Substitutions in a minibinder against a LigD-like protein

The site posed a problem of mixed chemistry: leucine, isoleucine and proline side chains offered nonpolar surface, but they lay among loops carrying arginines and aspartates. A binder had to cover the nonpolar parts while accommodating charges of both signs and exposed backbone. The target was a DNA polymerase ligase (LigD)-like protein from Cellulomonas, possibly a single domain of it, and the binder was a 93-residue miniprotein.

Target sequence: MTARPSFVLHDHRVPRPHFDLRLEEGGVLRSWAVPRGLPTRPGQPRLAIAVPDHDLDHLTYTDDTKLIADHGWWELVDRDDRRTVFVLHGLRGAIRYALITTDDGLLLSRTKEQPH

Starting binder sequence: QENWEAILKKLGNGPVFAYDEKTDTELAAFLDKDGDLEVQIFSAKDDDYKNFRMIFKGYENLTAEEIGKPMVKELKKIGIDDLDVSKLFSTIQ

Modelled complex:
Amino acid sequence: MTARPSFVLHDHRVPRPHFDLRLEEGGVLRSWAVPRGLPTRPGQPRLAIAVPDHDLDHLTYTDDTKLIADHGWWELVDRDDRRTVFVLHGLRGAIRYALITTDDGLLLSRTKEQPH
Amino acid sequence: QENWEAILKKLGNGPVFAYDEKTDTELAAFLDKDGDLEVQIFSAKDDDYKNFRMIFKGYENLTAEEIGKPMVKELKKIGIDDLDVSKLFSTIQ
Repeated sequence: MTARPSFVLHDHRVPRPHFDLRLEEGGVLRSWAVPRGLPTRPGQPRLAIAVPDHDLDHLTYTDDTKLIADHGWWELVDRDDRRTVFVLHGLRGAIRYALITTDDGLLLSRTKEQPH
Repeated sequence: QENWEAILKKLGNGPVFAYDEKTDTELAAFLDKDGDLEVQIFSAKDDDYKNFRMIFKGYENLTAEEIGKPMVKELKKIGIDDLDVSKLFSTIQ
């Protein structure tokens, strides 16, 4: 509990808006492109594309075309071969997600069950 | 197909994305860890969730048609018709 791993959600503006979710784990930022951004309700899964890890200095990185849309810390709830369930503690509170491995790629979903 | 030529040109700058509101269909095209072209599609058309993935090895040696025809064939198998495919591709940047 003494360590709270960080996350950042980057909003890329150029050439067109898309988002990158980055979770600190194992000394790096594990990263996914989430082109439509994080799901806003259950039953609204969205593509997540695994991209290369980034160095931790990317937690605060910004420039004219890359902004921080959200940041904070995250916690793992559960993980198995097909599913990683986690909570993002961001600017607007705690929201629980599931990153789901399918035979044809990754989907990111907002879970119906949410922390209180 | 000219849309796939645009996708191929953009791959060097990272993943290429498209979204069609009518069919609630996302497309992502990118170079995977082996340097091959991977295309993922997710559709929530009529709340019937479908996704598929295709990987094109040696994509630099393929024409836009050699990539696009198999994609259209797979999209039709999951219920995305020619008009919807054309609209999805029109959203590619």

All structures here were computed, and every effect on binding is a prediction drawn from those models rather than a measurement. In each round a script made one substitution in the reference, meaning the best design so far, and the result was compared with that reference.

Round 1. D46G removed the side chain of the binder's Asp46, a loop residue with no steady target contact. The substitution was predicted to diminish binding sharply. Gly46 made no steady contact either, and the binder's Arg53 gained a backbone hydrogen bond to the target's Asp104. The contacts did not explain the loss, although glycine may have loosened the loop between the third and fourth strands. The starting design remained the reference.

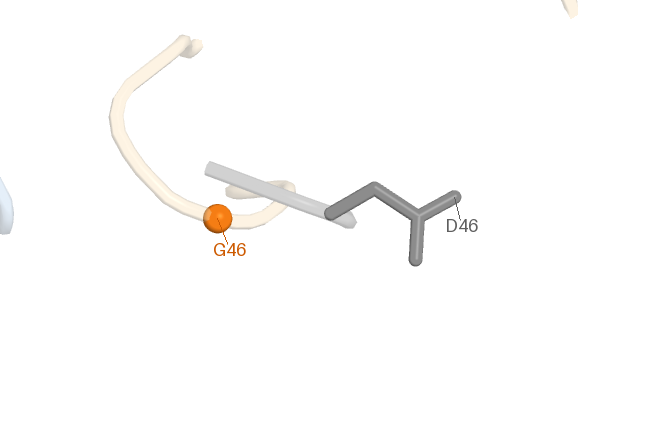
D46G, with the old binder laid onto the new pose and no target residue near enough to draw; in the close-ups the old side chain is gray, the new one orange and the target's residues blue. Here and below, any dashes link polar atoms that lie close in one sampled model; the text counts only contacts that most of the models share.

Round 2. Q40H changed the binder's Gln40, in the third strand, which grazed the target's Leu47, Ala48, Ile49, Asp104, Gly105 and Leu106. Predicted binding diminished, and Gln40 was kept. His40 packed against the target's Ile49, and the binder's Phe17 reached the target's Ala33, so added contact was not enough. A rigid ring may have fitted this partly polar, partly nonpolar spot less well than a flexible amide.

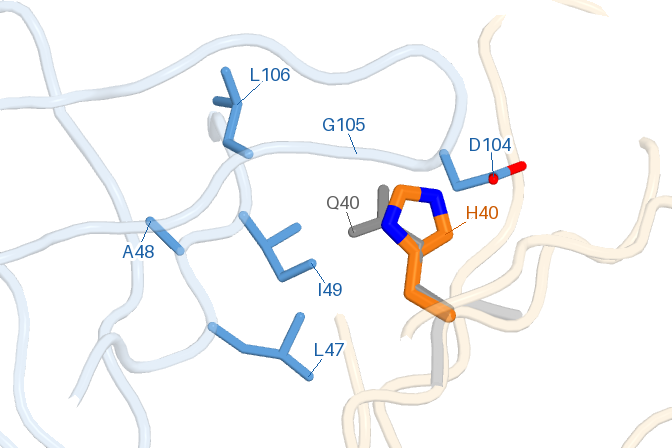
Q40H beside the target's Leu47, Ala48, Ile49, Asp104, Gly105 and Leu106.

Round 3. F52R replaced the binder's Phe52, a fourth-strand residue only marginally in contact with the target's Asp104. This was predicted to diminish binding and was not retained. Arg52 found no steady partner, despite the nearby acid. The binder's Pro15, Phe17 and Gln40 gained packing on the target's Val51, Ala33 and Ile49, respectively, while its Tyr49 lost a hydrogen bond to the backbone of the target's Gly43. These shifts gave no clear cause; the phenyl ring perhaps supported the binder's own fold.

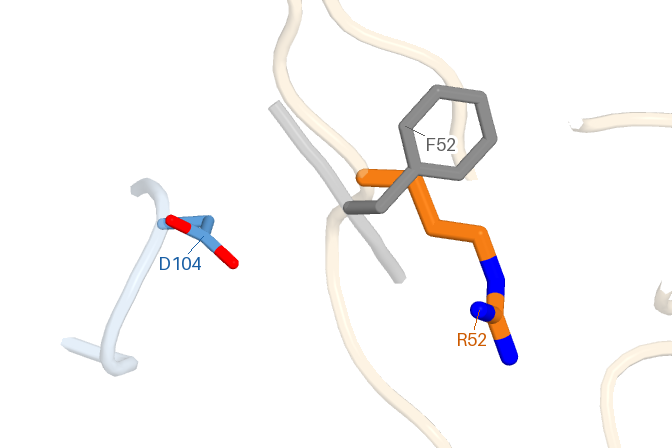
F52R with the target's Asp104.

Round 4. E26R reversed the charge of the binder's Glu26, in the second strand, which packed against the target's Arg36 and Leu47 and hydrogen-bonded to the Leu47 backbone. The model predicted greatly diminished binding, so Glu26 stayed. No reliable bound arrangement emerged. A positive side chain near the target's Arg36 and Arg46 would probably have been repelled, and it could not accept a hydrogen bond as a carboxylate can.

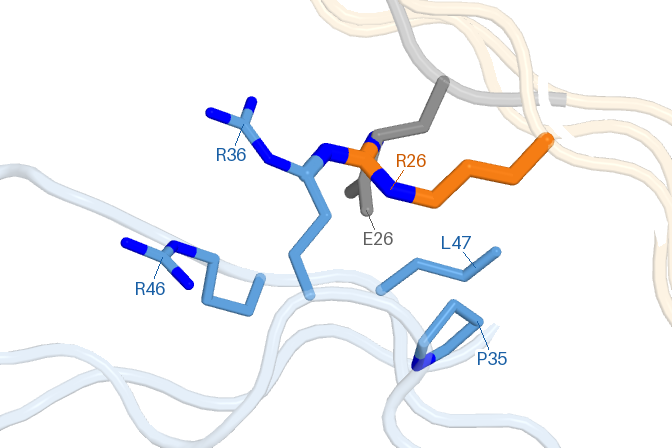
E26R among the target's Pro35, Arg36, Arg46 and Leu47.

Round 5. A28S added a hydroxyl to the binder's Ala28, whose methyl group rested on the target's Ile49 from the second strand. Binding was predicted to diminish steeply, and the substitution was dropped. The binder could not be placed on the target with confidence. The likely reading was that this snug, nonpolar spot had little tolerance for a polar group, which would give up water without finding a partner.

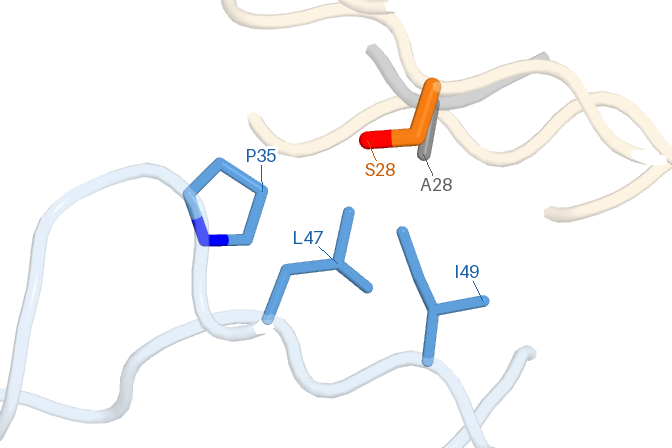
A28S near the target's Pro35, Leu47 and Ile49.

Round 6. F30Y added a hydroxyl to the binder's Phe30, another second-strand residue lying against the target's Ile49. The prediction was for diminished binding, which left the reference unchanged. Tyr30 still packed on Ile49, and the binder's Pro15, Phe17 and Tyr49 gained packing on the target's Val51, Ala33 and Gly43, respectively. No lost contact accounted for the result, but the hydroxyl may have been costly to place beside a hydrocarbon surface.

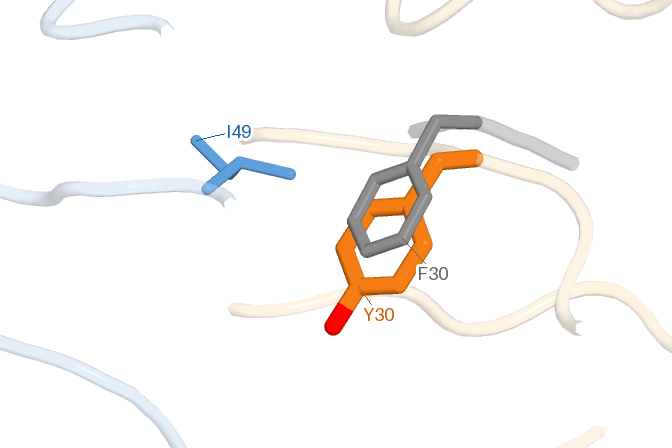
F30Y with the target's Ile49.

Round 7. A28H put an imidazole ring in place of the binder's Ala28 and its methyl contact with the target's Ile49. It was predicted to diminish binding severely, and alanine was retained. As with serine, the modelled placement was too uncertain for contacts to be read. Both replacements were larger and more polar than alanine, so crowding, polarity or both could have been responsible.

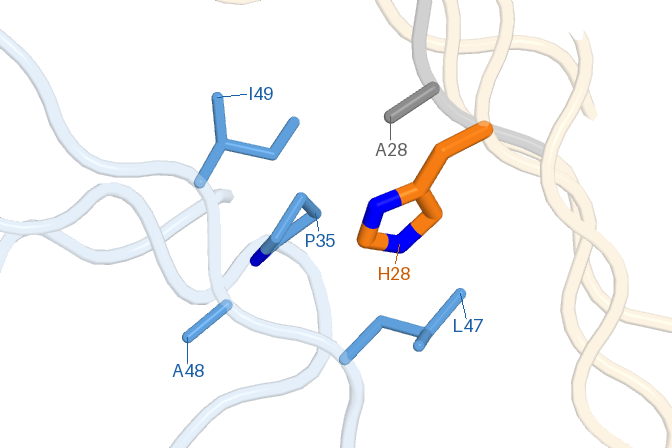
A28H near the target's Pro35, Leu47, Ala48 and Ile49.

Round 8. R53I replaced the binder's Arg53, in the fourth strand, which hydrogen-bonded to the backbone of the target's Asp103 and packed against Asp104. The substitution was predicted to diminish binding by a wide margin and was discarded. The complex had no dependable geometry. Isoleucine lacks arginine's reach, positive charge and side-chain hydrogen-bond donors, all of which plausibly suited this acidic loop.

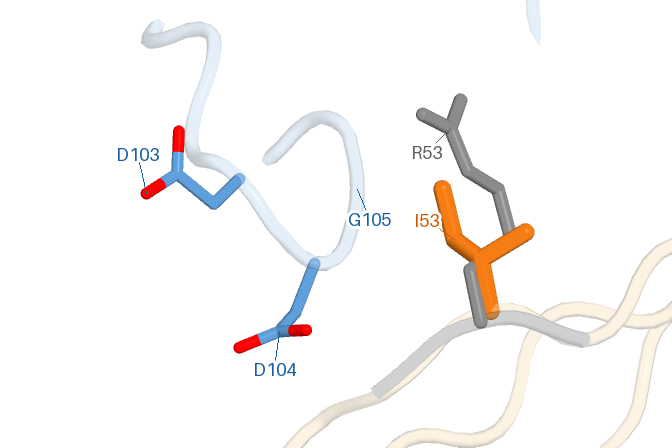
R53I beside the target's Asp103, Asp104 and Gly105.

Round 9. F17L exchanged the binder's Phe17, which packed from the first strand against the target's His18 and Pro35, for a smaller aliphatic residue. Predicted binding diminished greatly, and Phe17 stayed. Leu17 touched the same residues, but the binder's Glu26 and Tyr49 lost their hydrogen bonds to the backbone of the target's Leu47 and Gly43. The binder's Pro15 gained packing on the target's Val51, and its Asn51 a hydrogen bond to the backbone of the target's Asp104. A flat aromatic face probably fitted the histidine and proline rings better, and may have helped seat the neighboring strand.

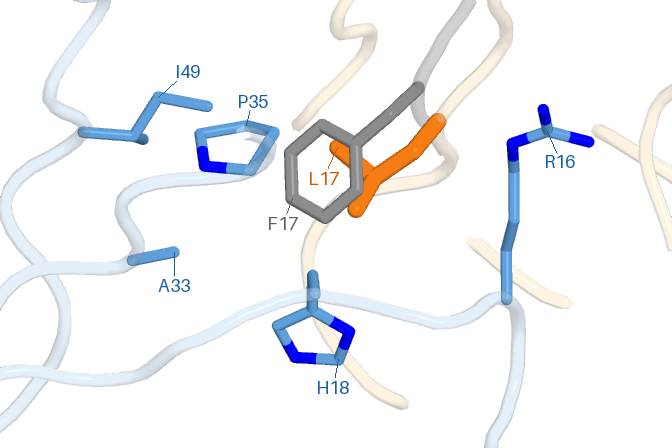
F17L among the target's Arg16, His18, Ala33, Pro35 and Ile49.

Round 10. L11H changed the binder's Leu11, a first-helix residue with no steady target contact. This was predicted to boost binding, and the variant became the reference. His11 packed on the target's Pro15, while the binder's own Pro15, Phe17 and Asn51 gained packing on the target's Val51, Ala33 and Asp104, respectively. The Val51 and Ala33 contacts had also appeared in unfavorable rounds, so the histidine ring against the target's proline was the likelier source of the gain.

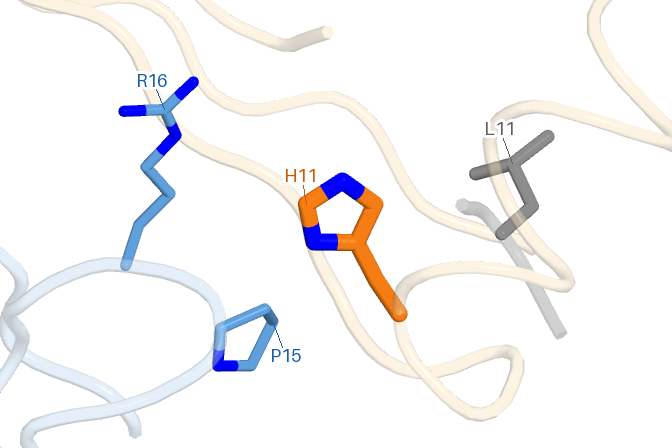
L11H with the target's Pro15 and Arg16, the old binder laid onto the new pose.

Round 11. F42I replaced the binder's Phe42, in the third strand, which packed against the target's Pro45, Leu47 and Leu107. The model predicted a boost in binding, and the design carrying both L11H and F42I became the reference. Ile42 kept the same partners. The binder's Tyr19 gained a hydrogen bond to the target's Arg36, and its Gln40 and Ala44 gained packing on the target's Leu47 and Gln44, respectively. The binder's Tyr49 lost its hydrogen bond to the target's Gly43, and its Asn51 no longer packed on the target's Asp104. A smaller aliphatic side chain may have let the surrounding residues settle closer while still covering the nonpolar patch.

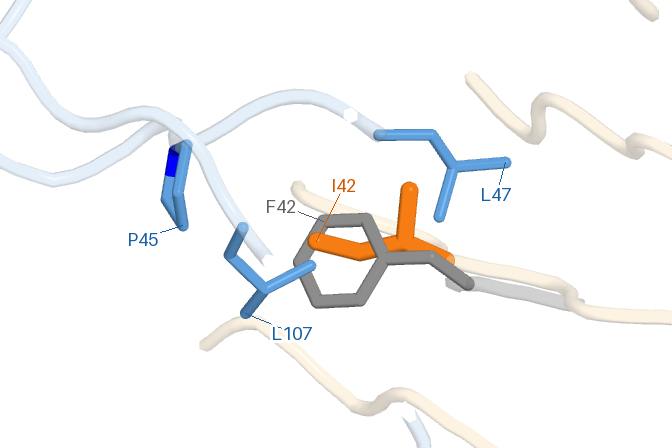
F42I against the target's Pro45, Leu47 and Leu107.

Round 12. D24E lengthened the binder's Asp24, which formed a salt bridge from the second strand to the target's Arg36. Predicted binding was essentially unchanged, and Asp24 was kept. Glu24 lacked the bridge and only brushed the target's Gln44, and the binder's Glu26 lost the packing on the target's Arg46 that it had in the reference. The bridge thus seemed dispensable, at least while a negative charge remained at this position.

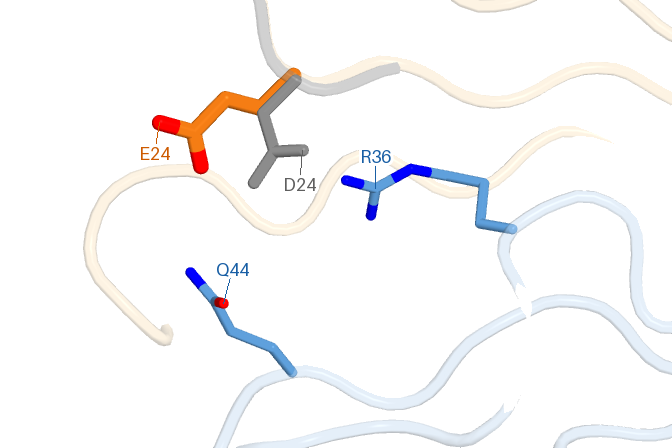
D24E with the target's Arg36 and Gln44.

Round 13. T91S removed a methyl group from the binder's Thr91, in the third helix, whose backbone hydrogen-bonded to the target's Arg16. No appreciable change in binding was predicted, so the reference stood. Ser91 made the same bond, as might be expected of an interaction through the main chain.

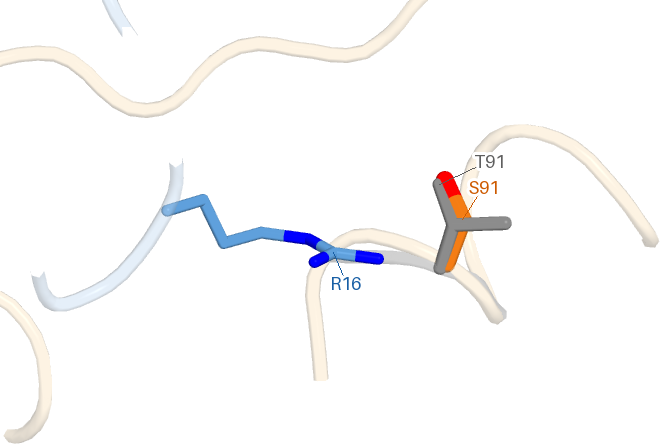
T91S with the target's Arg16.

Round 14. D47P replaced the binder's Asp47, a loop residue that formed a salt bridge with the target's Arg41. The substitution was predicted to leave binding about level and was not adopted. Pro47 had no steady contact, and the binder's Pro15, Glu26 and Ala44 lost packing on the target's Val51, Arg46 and Gln44, respectively. A salt bridge between loops may have contributed little because water competes well for exposed charges.

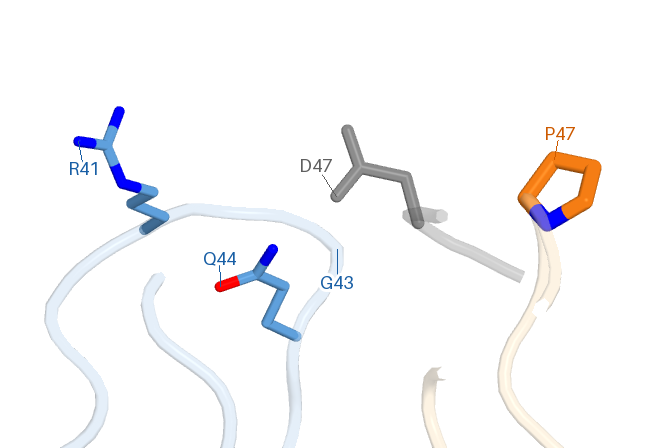
D47P near the target's Arg41, Gly43 and Gln44.

Round 15. I42L moved the branch point of the binder's Ile42, which lay against the target's Pro45, Leu47 and Leu107. Binding was predicted to hold steady, and Ile42 remained. Leu42 kept the contacts with Leu47 and Leu107 and traded Pro45 for Arg46, while the binder's Gln40 lost its packing on the target's Leu47. Together with round 11, this suggested that size and aliphatic character mattered more here than the branching pattern.

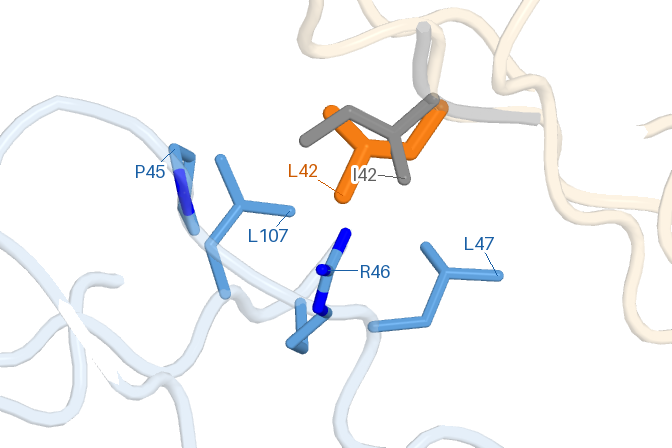
I42L against the target's Pro45, Arg46, Leu47 and Leu107.

Round 16. L27M changed the binder's Leu27, a second-strand residue that only skimmed the target's Leu47. The predicted effect on binding was negligible, and leucine was kept. Met27 touched Leu47 just as lightly. The binder's Glu26 and Ala44 lost packing on the target's Arg46 and Gln44, and its Asp47 lost the bridge to the target's Arg41, again suggesting that these contacts counted for little.

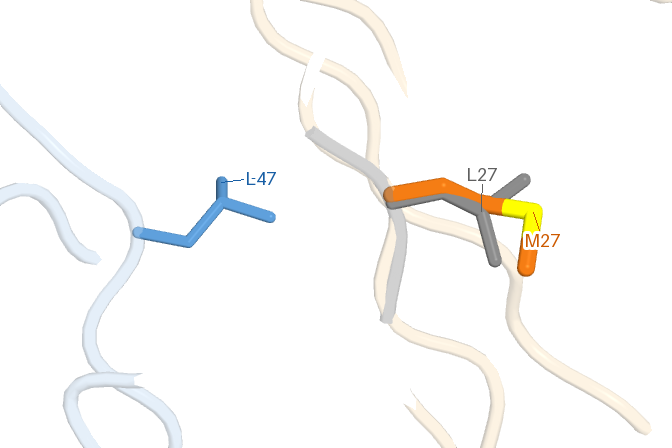
L27M with the target's Leu47.

Round 17. I41L altered the binder's Ile41, in the third strand, which had only glancing contact with the target's Leu47. Predicted binding stayed much the same, as did the reference. Leu41 remained at the margin, while the binder's Gln40 lost packing on the target's Leu47 and its Asp47 lost the bridge to the target's Arg41. Since side chains alternate along a strand, this one probably faced mostly away from the target, where a similar hydrophobic residue could serve.

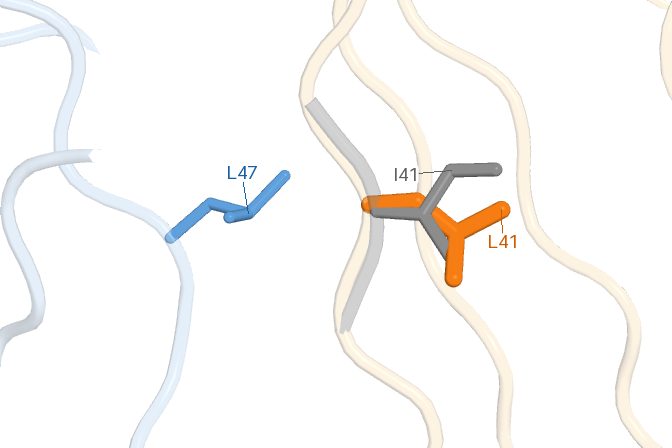
I41L with the target's Leu47.

Round 18. P15S replaced the binder's Pro15, a loop residue packed on the target's Val51. It was predicted neither to boost nor to diminish binding noticeably, and was not carried forward. Ser15 just reached the target's Ile49, and the binder's Glu26 lost its packing on the target's Arg46. The Val51 contact had come and gone in earlier rounds and appeared to be incidental.

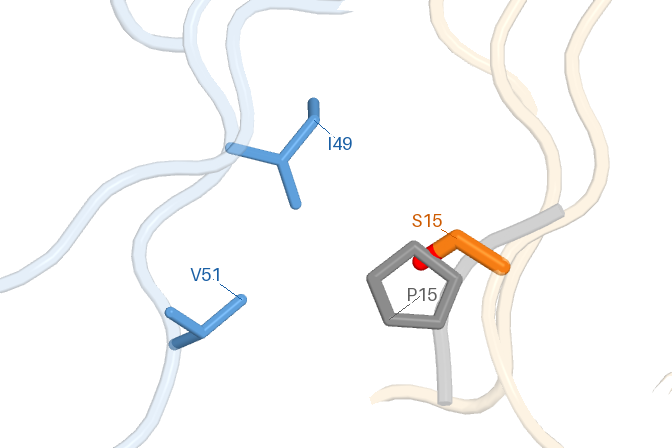
P15S near the target's Ile49 and Val51.

Round 19. I92L changed the binder's Ile92, in the third helix, whose backbone hydrogen-bonded to the target's Arg16. The model predicted comparable binding, so Ile92 stayed. Leu92 touched Arg16 only faintly, and the binder's Pro15 lost contact with the target's Val51. The neighboring backbone bond from the binder's Thr91 persisted and may have been sufficient.

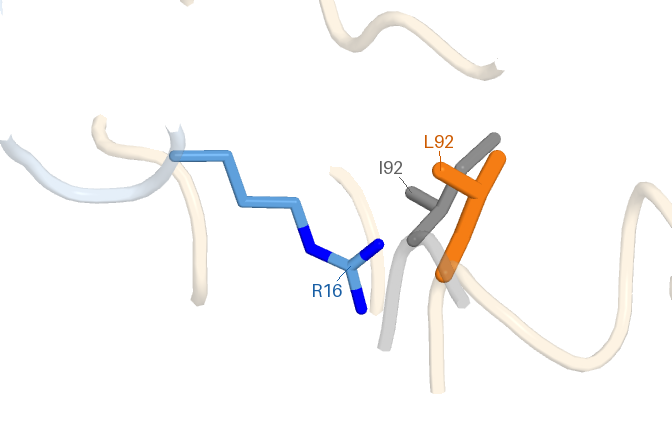
I92L with the target's Arg16.

The best design overall was the reference established in round 11, carrying L11H and F42I. It was predicted to bind better than the starting design, and its interface was modelled with confidence.

Final binder sequence: QENWEAILKKHGNGPVFAYDEKTDTELAAFLDKDGDLEVQIISAKDDDYKNFRMIFKGYENLTAEEIGKPMVKELKKIGIDDLDVSKLFSTIQ

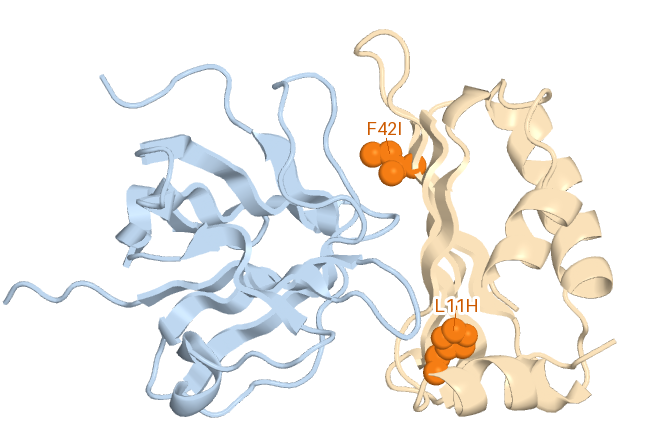
The whole final complex, with the target pale blue, the binder pale orange and the side chains that differ from the start shown as orange spheres.

The predictions favored a binder whose strands presented closely fitted nonpolar side chains: aromatic Phe17 against the target's His18, Ala33 and Pro35, small Ala28 and hydroxyl-free Phe30 against its Ile49, and isoleucine or leucine at position 42 against its Leu47 and Leu107. Around these, they favored the binder's acidic Glu26 by the target's Arg36 and Leu47 backbone, its long, basic Arg53 at the target's Asp103 and Asp104, and its His11 against the target's Pro15. The binder's Tyr19, Tyr49 and Asn51 also lay in the interface but were never varied, while the salt bridges from its Asp24 and Asp47 could each be lost at little predicted cost.

The changes to avoid in the binder, by these predictions, were larger or polar groups at position 28, a hydroxyl on the ring at 30, a positive charge at 26, leucine in place of the ring at 17, histidine at 40 and a short hydrophobic residue at 53. The models also favored keeping the binder's Asp46 and Phe52, which had little or no contact with the target but may have maintained the shape that it recognized.